Tuning a minibinder against ribosomal protein S18-alanine N-acetyltransferase

Target sequence: MNSWWFLPSPPVVEEAAPSDHAVLAEIHERSFPSGWGDDDLSALARQPGVTILQARRSSLFGSRSILGFVILRVAADEAEVLTIAVDPRQRQRGVGALLMRHALSRLYADRVASLFLEVDAANAPALALYRRLGFRKVGERRGYYRDSAGDGGALVMRVDLA

Starting binder, 76 residues: PRSLEDRLRAFVMRLFRSAAAEDRDESDMLAELRELAGKPSATIRVDGEDQTFTSDQTEILVAMAKEYLKFRRRRV

This is the structural model for those sequences.
């Protein structure tokens, strides 16, 4: 069969629908030891200022693959990333970058002044991505010892959008 | 426009962000907020700025902080 008739569309970023939360919960559980369940995501989505953005690929026949998602919380002129997860079973490169670029564009359009995130200091690919997107370090957490990971902590990063 | 609740929610975000940058235990921050809610008013310093809250506003801050911490996990 000639494969270009069945090539999926490039991924798009959209707001998640409530019917998507079960799939997002599966991705989160594959990505983190203490993943969030469907009910947790639904509760988050109902909170003021919370938006769940997902990267989705469609086929010619309308089937969908959710590749990853990011959750943002906006209050006043500030925002933070509550979580970002890319399905480790989907070997699509650049999904994290796609999600973050869309999030930044949306927050800029919404006149949000700044976005914050926390990232494991040992996560070199994520750090490289965030620095390319204009994030800078504004703090770090040495009390990471309570997690017993021993990785030297997490960085708090900020990007200014205005 | 910014409602009181929106401003209080932004304050909670700043409070825990400042604590994280100073490597403070987030459970201790919640306990401190709860102790302040027992008082007629409280002044809280975040990022070099003082803000004063009524007892009712501090109770709202405690509720918001509990909700915030429910979903605190390591972020990528």
């Amino acid at each position: 069969m000639n494969s270009w008739w069945f090539l999926p569309s490039p991924p798009v970023v959209e707001e998640a629908a409530p019917s998507d939360h079960a799939v997002l919960a599966e991705i989160h559980e594959r990505s983190f030891p203490s993943g969030w369940g469907d009910d947790d995501l639904s509760a988050l989505a109902r909170q003021p200022g919370v938006t769940i953005l997902q990267a989705r690929r469609s086929s010619l026949f309308g089937s969908r693959s959710i590749l990853g998602f990011v959750i943002l919380r906006v209050a006043a002129d500030e925002a933070e990333v509550l979580t970002i997860a890319v399905d480790p079973r989907q070997r699509q490169r650049g999904v994290g970058a796609l999600l973050m670029r869309h999030a930044l564009s949306r927050l800029y359009a919404d006149r949000v002044a700044s976005l914050f995130l926390e990232v494991d200091a040992a996560n070199a690919p994520a750090l490289a991505l965030y620095r390319r997107l204009g994030f800078r370090k504004v703090g770090e957490r040495r009390g990471y010892y309570r997690d017993s990971a021993g990785d030297g902590g997490a960085l708090v990063m900020r990007v200014d959008l205005a | 426009p910014r409602s009181l609740e929106d401003r209080l929610r932004a304050f909670v975000m700043r409070l825990f962000r400042s604590a994280a940058a100073e490597d403070r235990d987030e459970s201790d921050m919640l306990a401190e907020l709860r102790e302040l809610a027992g008082k007629p008013s409280a002044t809280i310093r975040v990022d070099g700025e003082d803000q004063t809250f009524t007892s009712d506003q501090t109770e709202i801050l405690v509720a918001m902080a509990k909700e915030y911490l429910k979903f605190r996990r390591r972020r990528v």

The binder's first helix lay across the target's strand residues Ala75, Glu78, Glu80 and Phe116, reaching toward Arg141. Its third helix and C-terminal tail met a neighboring surface that included the target's Phe32, Trp36, Leu44 and Glu118. The structures were all modeled, so every effect on binding described here is a prediction, not a measurement. Each round tested a mutation against the reference, meaning the best design up to that point.

Round 1 tested R14N in the binder's first helix, where Arg14 packed against the target's Glu78. Predicted binding went down. The variant could not be placed on the target with confidence, so its contacts are unknown. Asparagine is short, uncharged and a poor helix former, and it may have cost both helix stability and a favorable charge beside the glutamate.

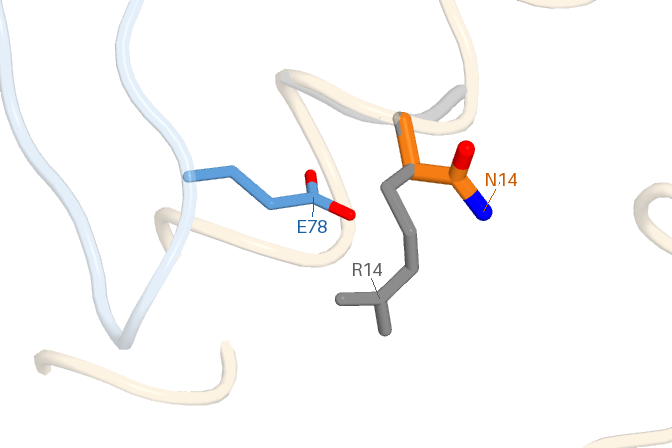
R14N near the target's Glu78, with the old side chain gray, the new one orange and target residues blue. In every panel, a dashed line is a polar contact in that particular model; a bond that most other predictions lack is treated as absent in the text.

In round 2, R72N replaced a tail arginine that formed a salt bridge with the target's Glu118 but also sat near its positively charged Arg141. The mutation left modeled binding essentially unchanged. Asn72 made a backbone hydrogen bond to the target's Tyr144, and nearby tail contacts shifted. Losing an attraction and a repulsion together may have roughly canceled out.

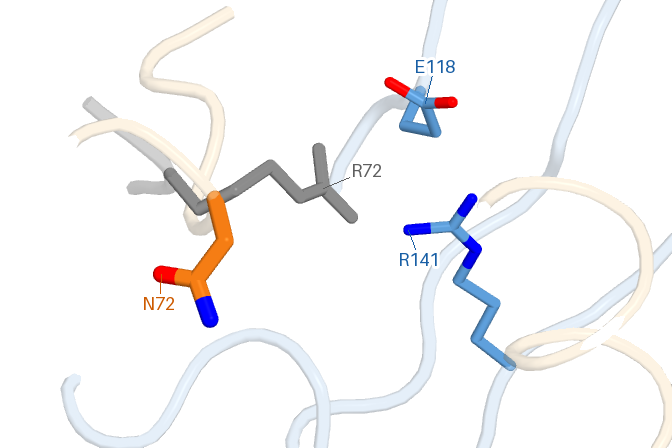
R72N with the target's Glu118 and Arg141.

Round 3 brought M13K. The binder's Met13, in the first helix, rested on the target's Arg73, Ala75, Glu78, Ala79 and Glu80. This variant would be expected to bind far more weakly than the reference. No reliable pose emerged. Although nearby glutamates might seem to invite a lysine, methionine probably served as a flexible, nonpolar cover for the strands, and burying a charge there would be costly.

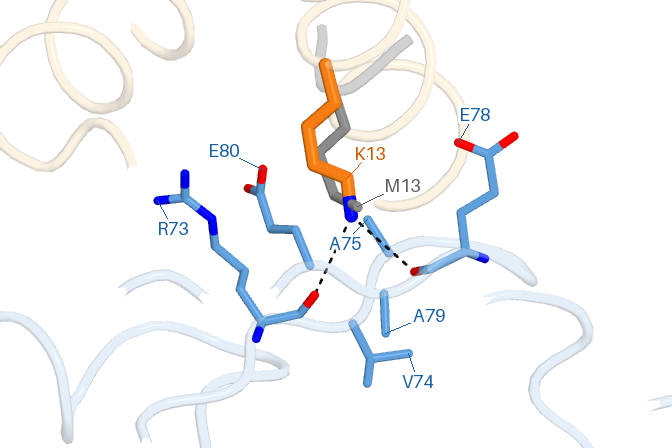
M13K among the target's Arg73, Ala75, Glu78, Ala79 and Glu80.

Round 4 tried F71V just past the binder's third helix, where Phe71 packed against the target's Trp36, Asp40 and Leu44. Computed binding fell. Val71 still touched the tryptophan and leucine but no longer reached the aspartate. Nonpolar character alone was apparently insufficient, and the broad aromatic ring likely filled this patch better.

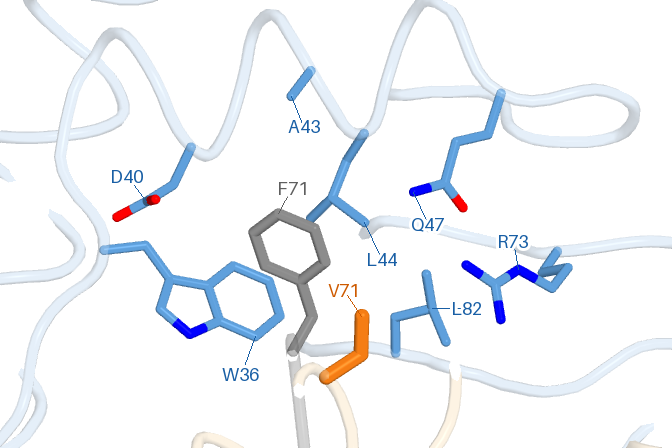
F71V with the target's Trp36, Asp40 and Leu44.

In round 5, R17A shortened a first-helix arginine that made a salt bridge to the target's Glu78 and lay against its Phe116. With this mutation, predicted binding was greatly weakened. The model gave no dependable arrangement for the complex. Alanine suits a helix well, so the likelier cause was the loss of a side chain that offered both a charge for the glutamate and a long surface for the ring.

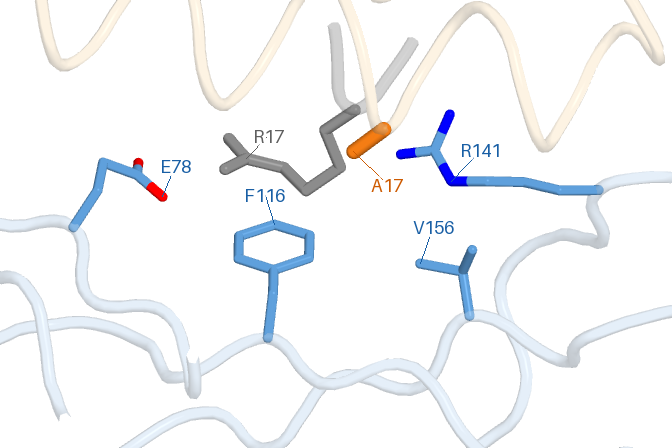
R17A with the target's Glu78, Phe116, Arg141 and Val156.

Round 6 tested A21V in the same helix, where the binder's Ala21 only grazed the target's Val138, Gly139 and Glu140. One would expect this variant to bind more tightly than the reference. Val21 packed against the target's Val138, Gly139 and Val156, although the binder's Glu67 lost its packing on the target's Gln47. The extra methyl groups probably closed a small gap over the strands. A21V was carried forward.

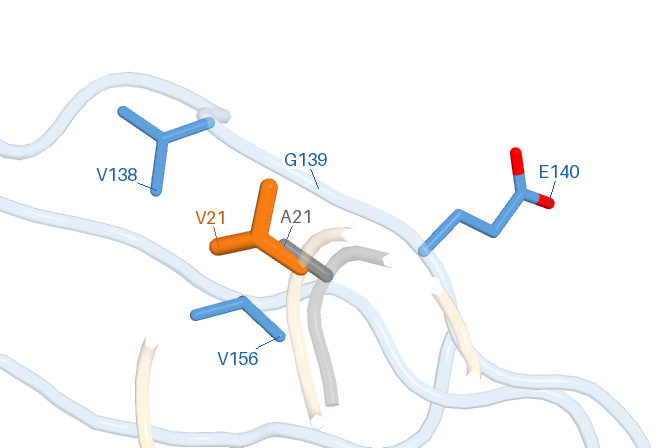
A21V with the target's Val138, Gly139, Glu140 and Val156.

Round 7 introduced R73Y at the binder's Arg73, a tail residue with no consistent target contact. Predicted binding stayed put. Tyr73 settled against the target's Leu82 and Glu118, and the binder's Arg74 gained contacts with the target's Phe32 and Leu82, while the binder's Met13 lost touch with the target's Arg73. New contacts in a rearranging tail evidently need not bring a net gain.

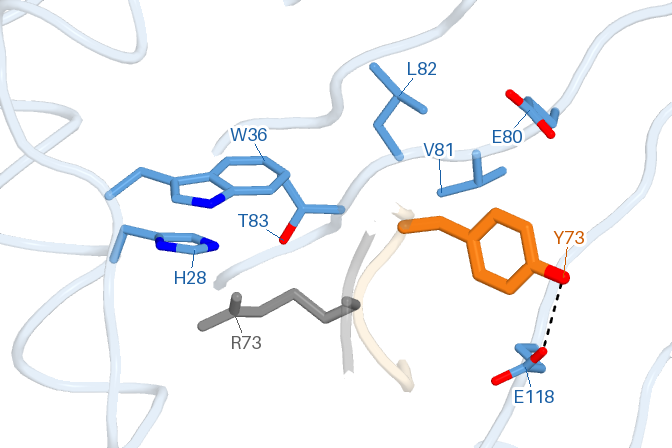
R73Y with the target's Glu80, Leu82 and Glu118.

In round 8, D23Q altered the loop after the binder's first helix. Asp23 packed on the target's Arg141 and engaged Arg142 through a salt bridge and a hydrogen bond to its backbone. Modeled binding was essentially unaffected. Gln23 merely brushed the target's Glu140 and Arg142, and the binder's Val21 lost some packing while its Asp6 and Arg75 gained some. The aspartate's interactions seemed to be worth less than they looked.

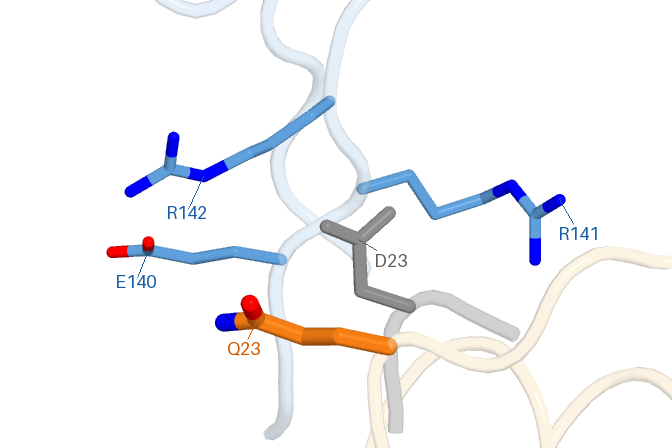
D23Q with the target's Glu140, Arg141 and Arg142.

Round 9 tried E67Q in the binder's third helix, where Glu67 now made only glancing contact with the target's Gln47. The variant would be expected to bind about as tightly as the reference. Gln67 touched the same residue just as lightly, suggesting that charge mattered little at this edge of the interface.

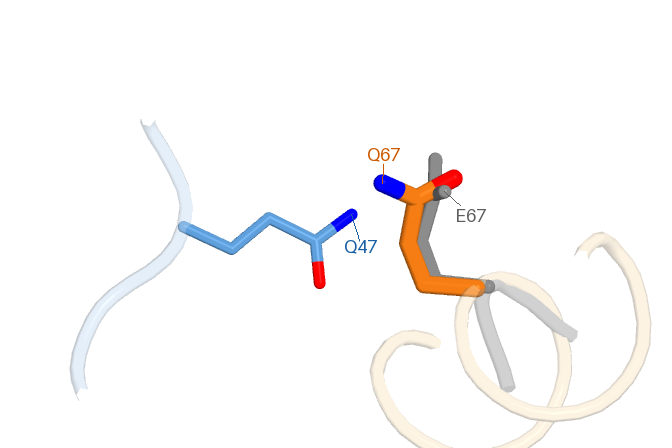
E67Q beside the target's Gln47.

Round 10 tested R75Q in the binder's tail, where Arg75 lay against the target's Tyr144 in the current reference. Computed binding held steady. Gln75 instead packed on the target's Ile84 and made a backbone hydrogen bond to Tyr145. The tail appeared able to trade one resting place for another.

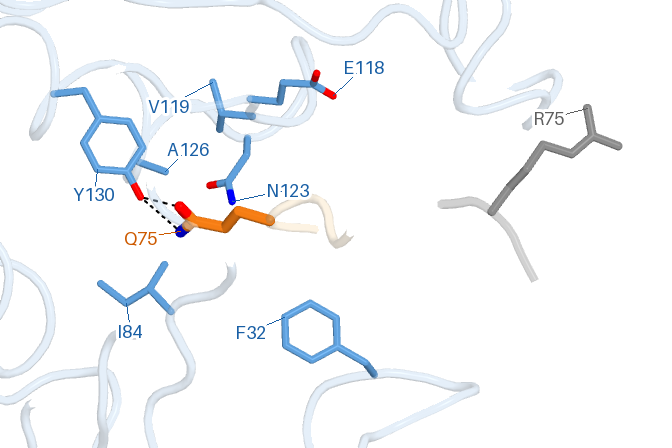
R75Q, with the old binder laid onto the new pose, near the target's Phe32, Ile84 and Glu118.

Round 11 returned to the binder's Asp23 with D23G, removing the side chain that engaged the target's Arg141 and Arg142. The mutation improved predicted binding. Gly23 had no lasting contact with the target, but the binder's Arg17 gained packing on the target's Val156. Since glutamine had also removed the charge without benefit, a plausible explanation is that glycine's backbone freedom let the end of the helix seat better. D23G joined A21V in the reference.

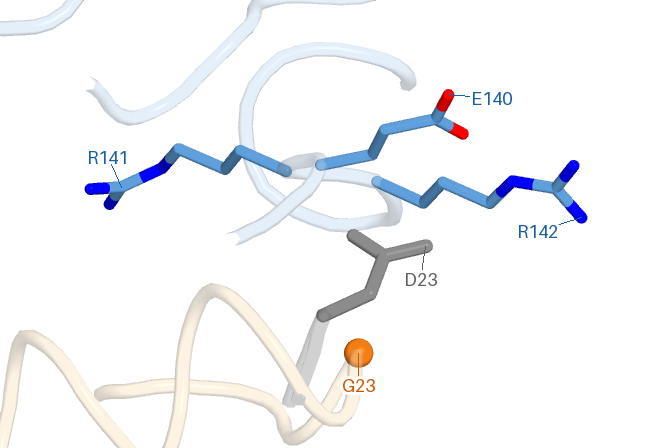
D23G with the target's Glu140, Arg141 and Arg142.

In round 12, R2N changed the binder's N-terminal loop, where Arg2 packed on the target's Ala76 and hydrogen bonded to its backbone. One would expect about the same binding as from the reference. Asn2 held no stable contact, so those interactions, at an exposed chain end, probably contributed little.

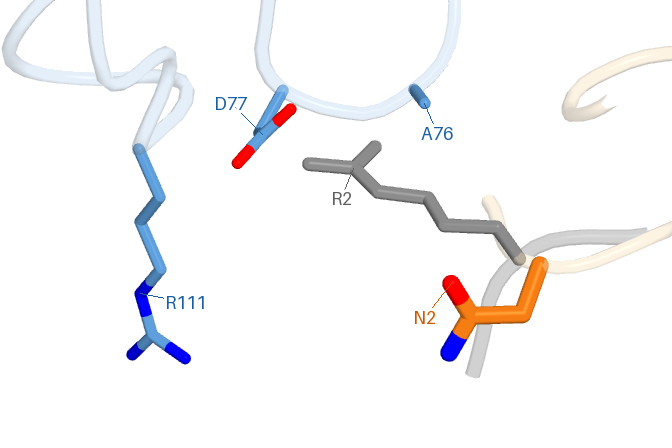
R2N with the target's Ala76, Asp77 and Arg111.

Round 13 applied R17A to the updated reference, in which the binder's Arg17 paired with the target's Glu78 and packed on both Phe116 and Val156. Predicted binding dropped sharply. Once again there was no trustworthy pose. The gains at binder positions 21 and 23 apparently could not substitute for this arginine.

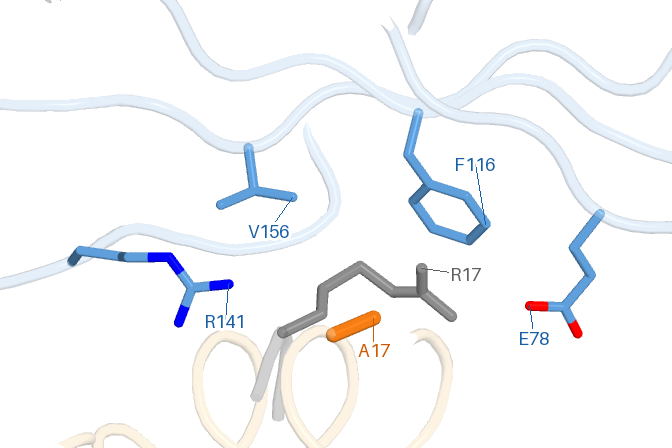
R17A in the updated reference, with the target's Glu78, Phe116 and Val156.

Round 14 tried V21T, exchanging a methyl for a hydroxyl where the binder's Val21 rested on the target's Gly139 and Val156. This left modeled binding much as it was. Thr21 kept the same partners. Threonine shares valine's branched shape, so size probably counted for more here than strictly nonpolar character. The reference kept valine.

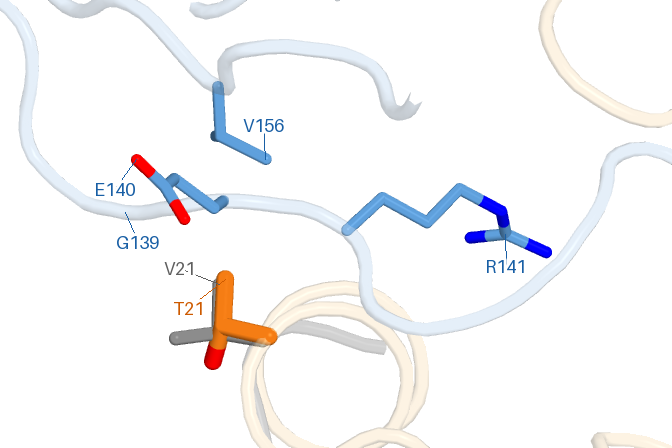
V21T with the target's Gly139 and Val156.

Round 15 tested A20Y in the binder's first helix, where Ala20 packed against the target's Arg141. The variant would be expected to bind more tightly than the reference. Tyr20 lay against the target's Glu118, Arg141 and Val156, hydrogen bonded to Glu118 and made a backbone hydrogen bond to Arg141. The target's Arg73 also exchanged contact with the binder's Met13 for contact with its Tyr68. The ring likely filled open space while its hydroxyl found an acidic partner. A20Y was carried forward.

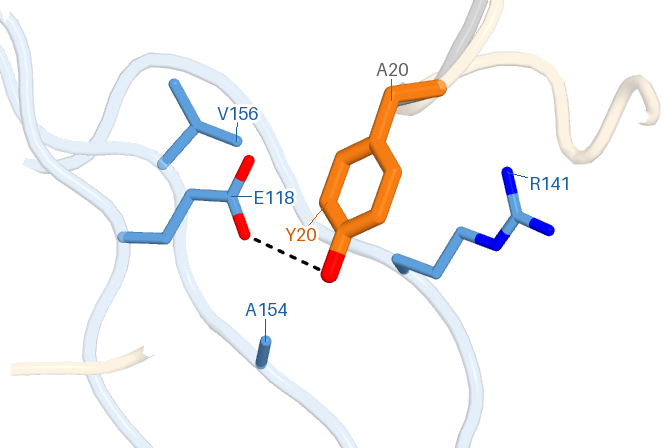
A20Y with the target's Glu118, Arg141, Ala154 and Val156.

In round 16, R74P replaced a tail arginine that by now packed on the target's Phe32, Trp36 and Thr83, hydrogen bonded to the backbone of Ser34, and paired backbone to backbone with Leu82. Computed binding declined. Pro74 scarcely reached the target's Phe32. The binder's Met13 regained the target's Arg73, but its Tyr20 lost the hydrogen bond to the target's Glu118, and its Arg75 and Val76 lost packing. Proline has neither arginine's reach nor a backbone NH, and either lack could have unseated the tail.

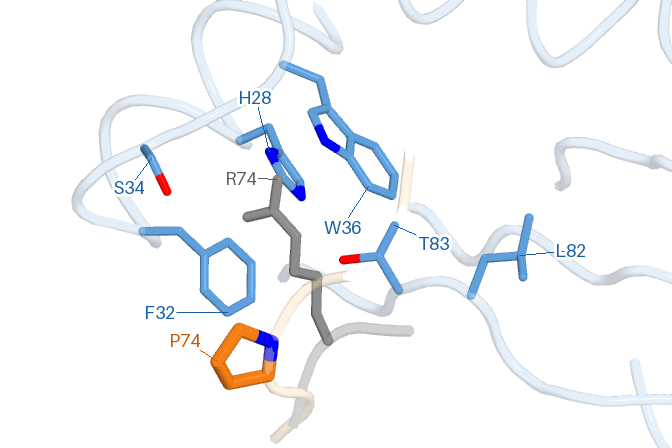
R74P with the target's Phe32, Ser34, Trp36, Leu82 and Thr83.

The best design overall carried A20Y+A21V+D23G. It was predicted to bind far better than the starting binder, and its interface was modeled with confidence.

Final binder: PRSLEDRLRAFVMRLFRSAYVEGRDESDMLAELRELAGKPSATIRVDGEDQTFTSDQTEILVAMAKEYLKFRRRRV

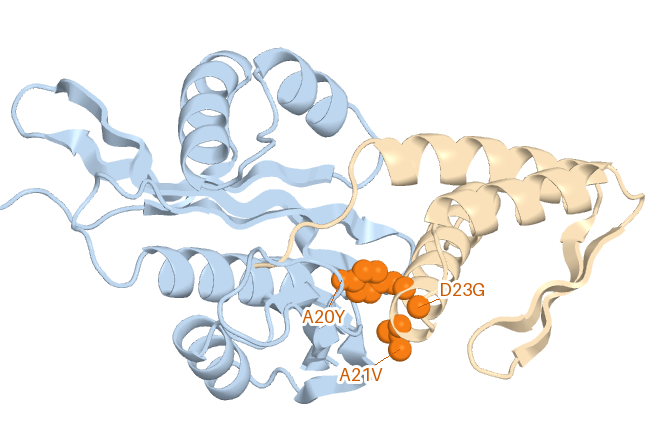
The final complex, with the target pale blue, the binder pale orange and side chains that differ from the start as orange spheres.

The predictions favor a binder anchored by its first helix. They call for a flexible nonpolar side chain such as Met13 over the target's Glu78 to Glu80, and for arginines at binder positions 14 and 17 beside the target's Glu78, the latter also covering Phe116 and Val156. Farther along, they favor tyrosine at binder position 20, reaching the target's Glu118 and Arg141, a small branched residue at 21 over the target's Gly139 and Val156, and glycine in the loop at 23.

At the binder's other end, they favor a large aromatic at position 71 against the target's Trp36 and Leu44, and keeping Arg74 where it meets the target's Phe32 and Leu82. Binder positions 2, 67, 72, 73 and 75 tolerated the substitutions tried, and visible contacts there were a poor guide to importance. The changes to avoid, on these predictions, are a positive charge at binder position 13, shorter side chains at 14, 17 or 71, and proline at 74.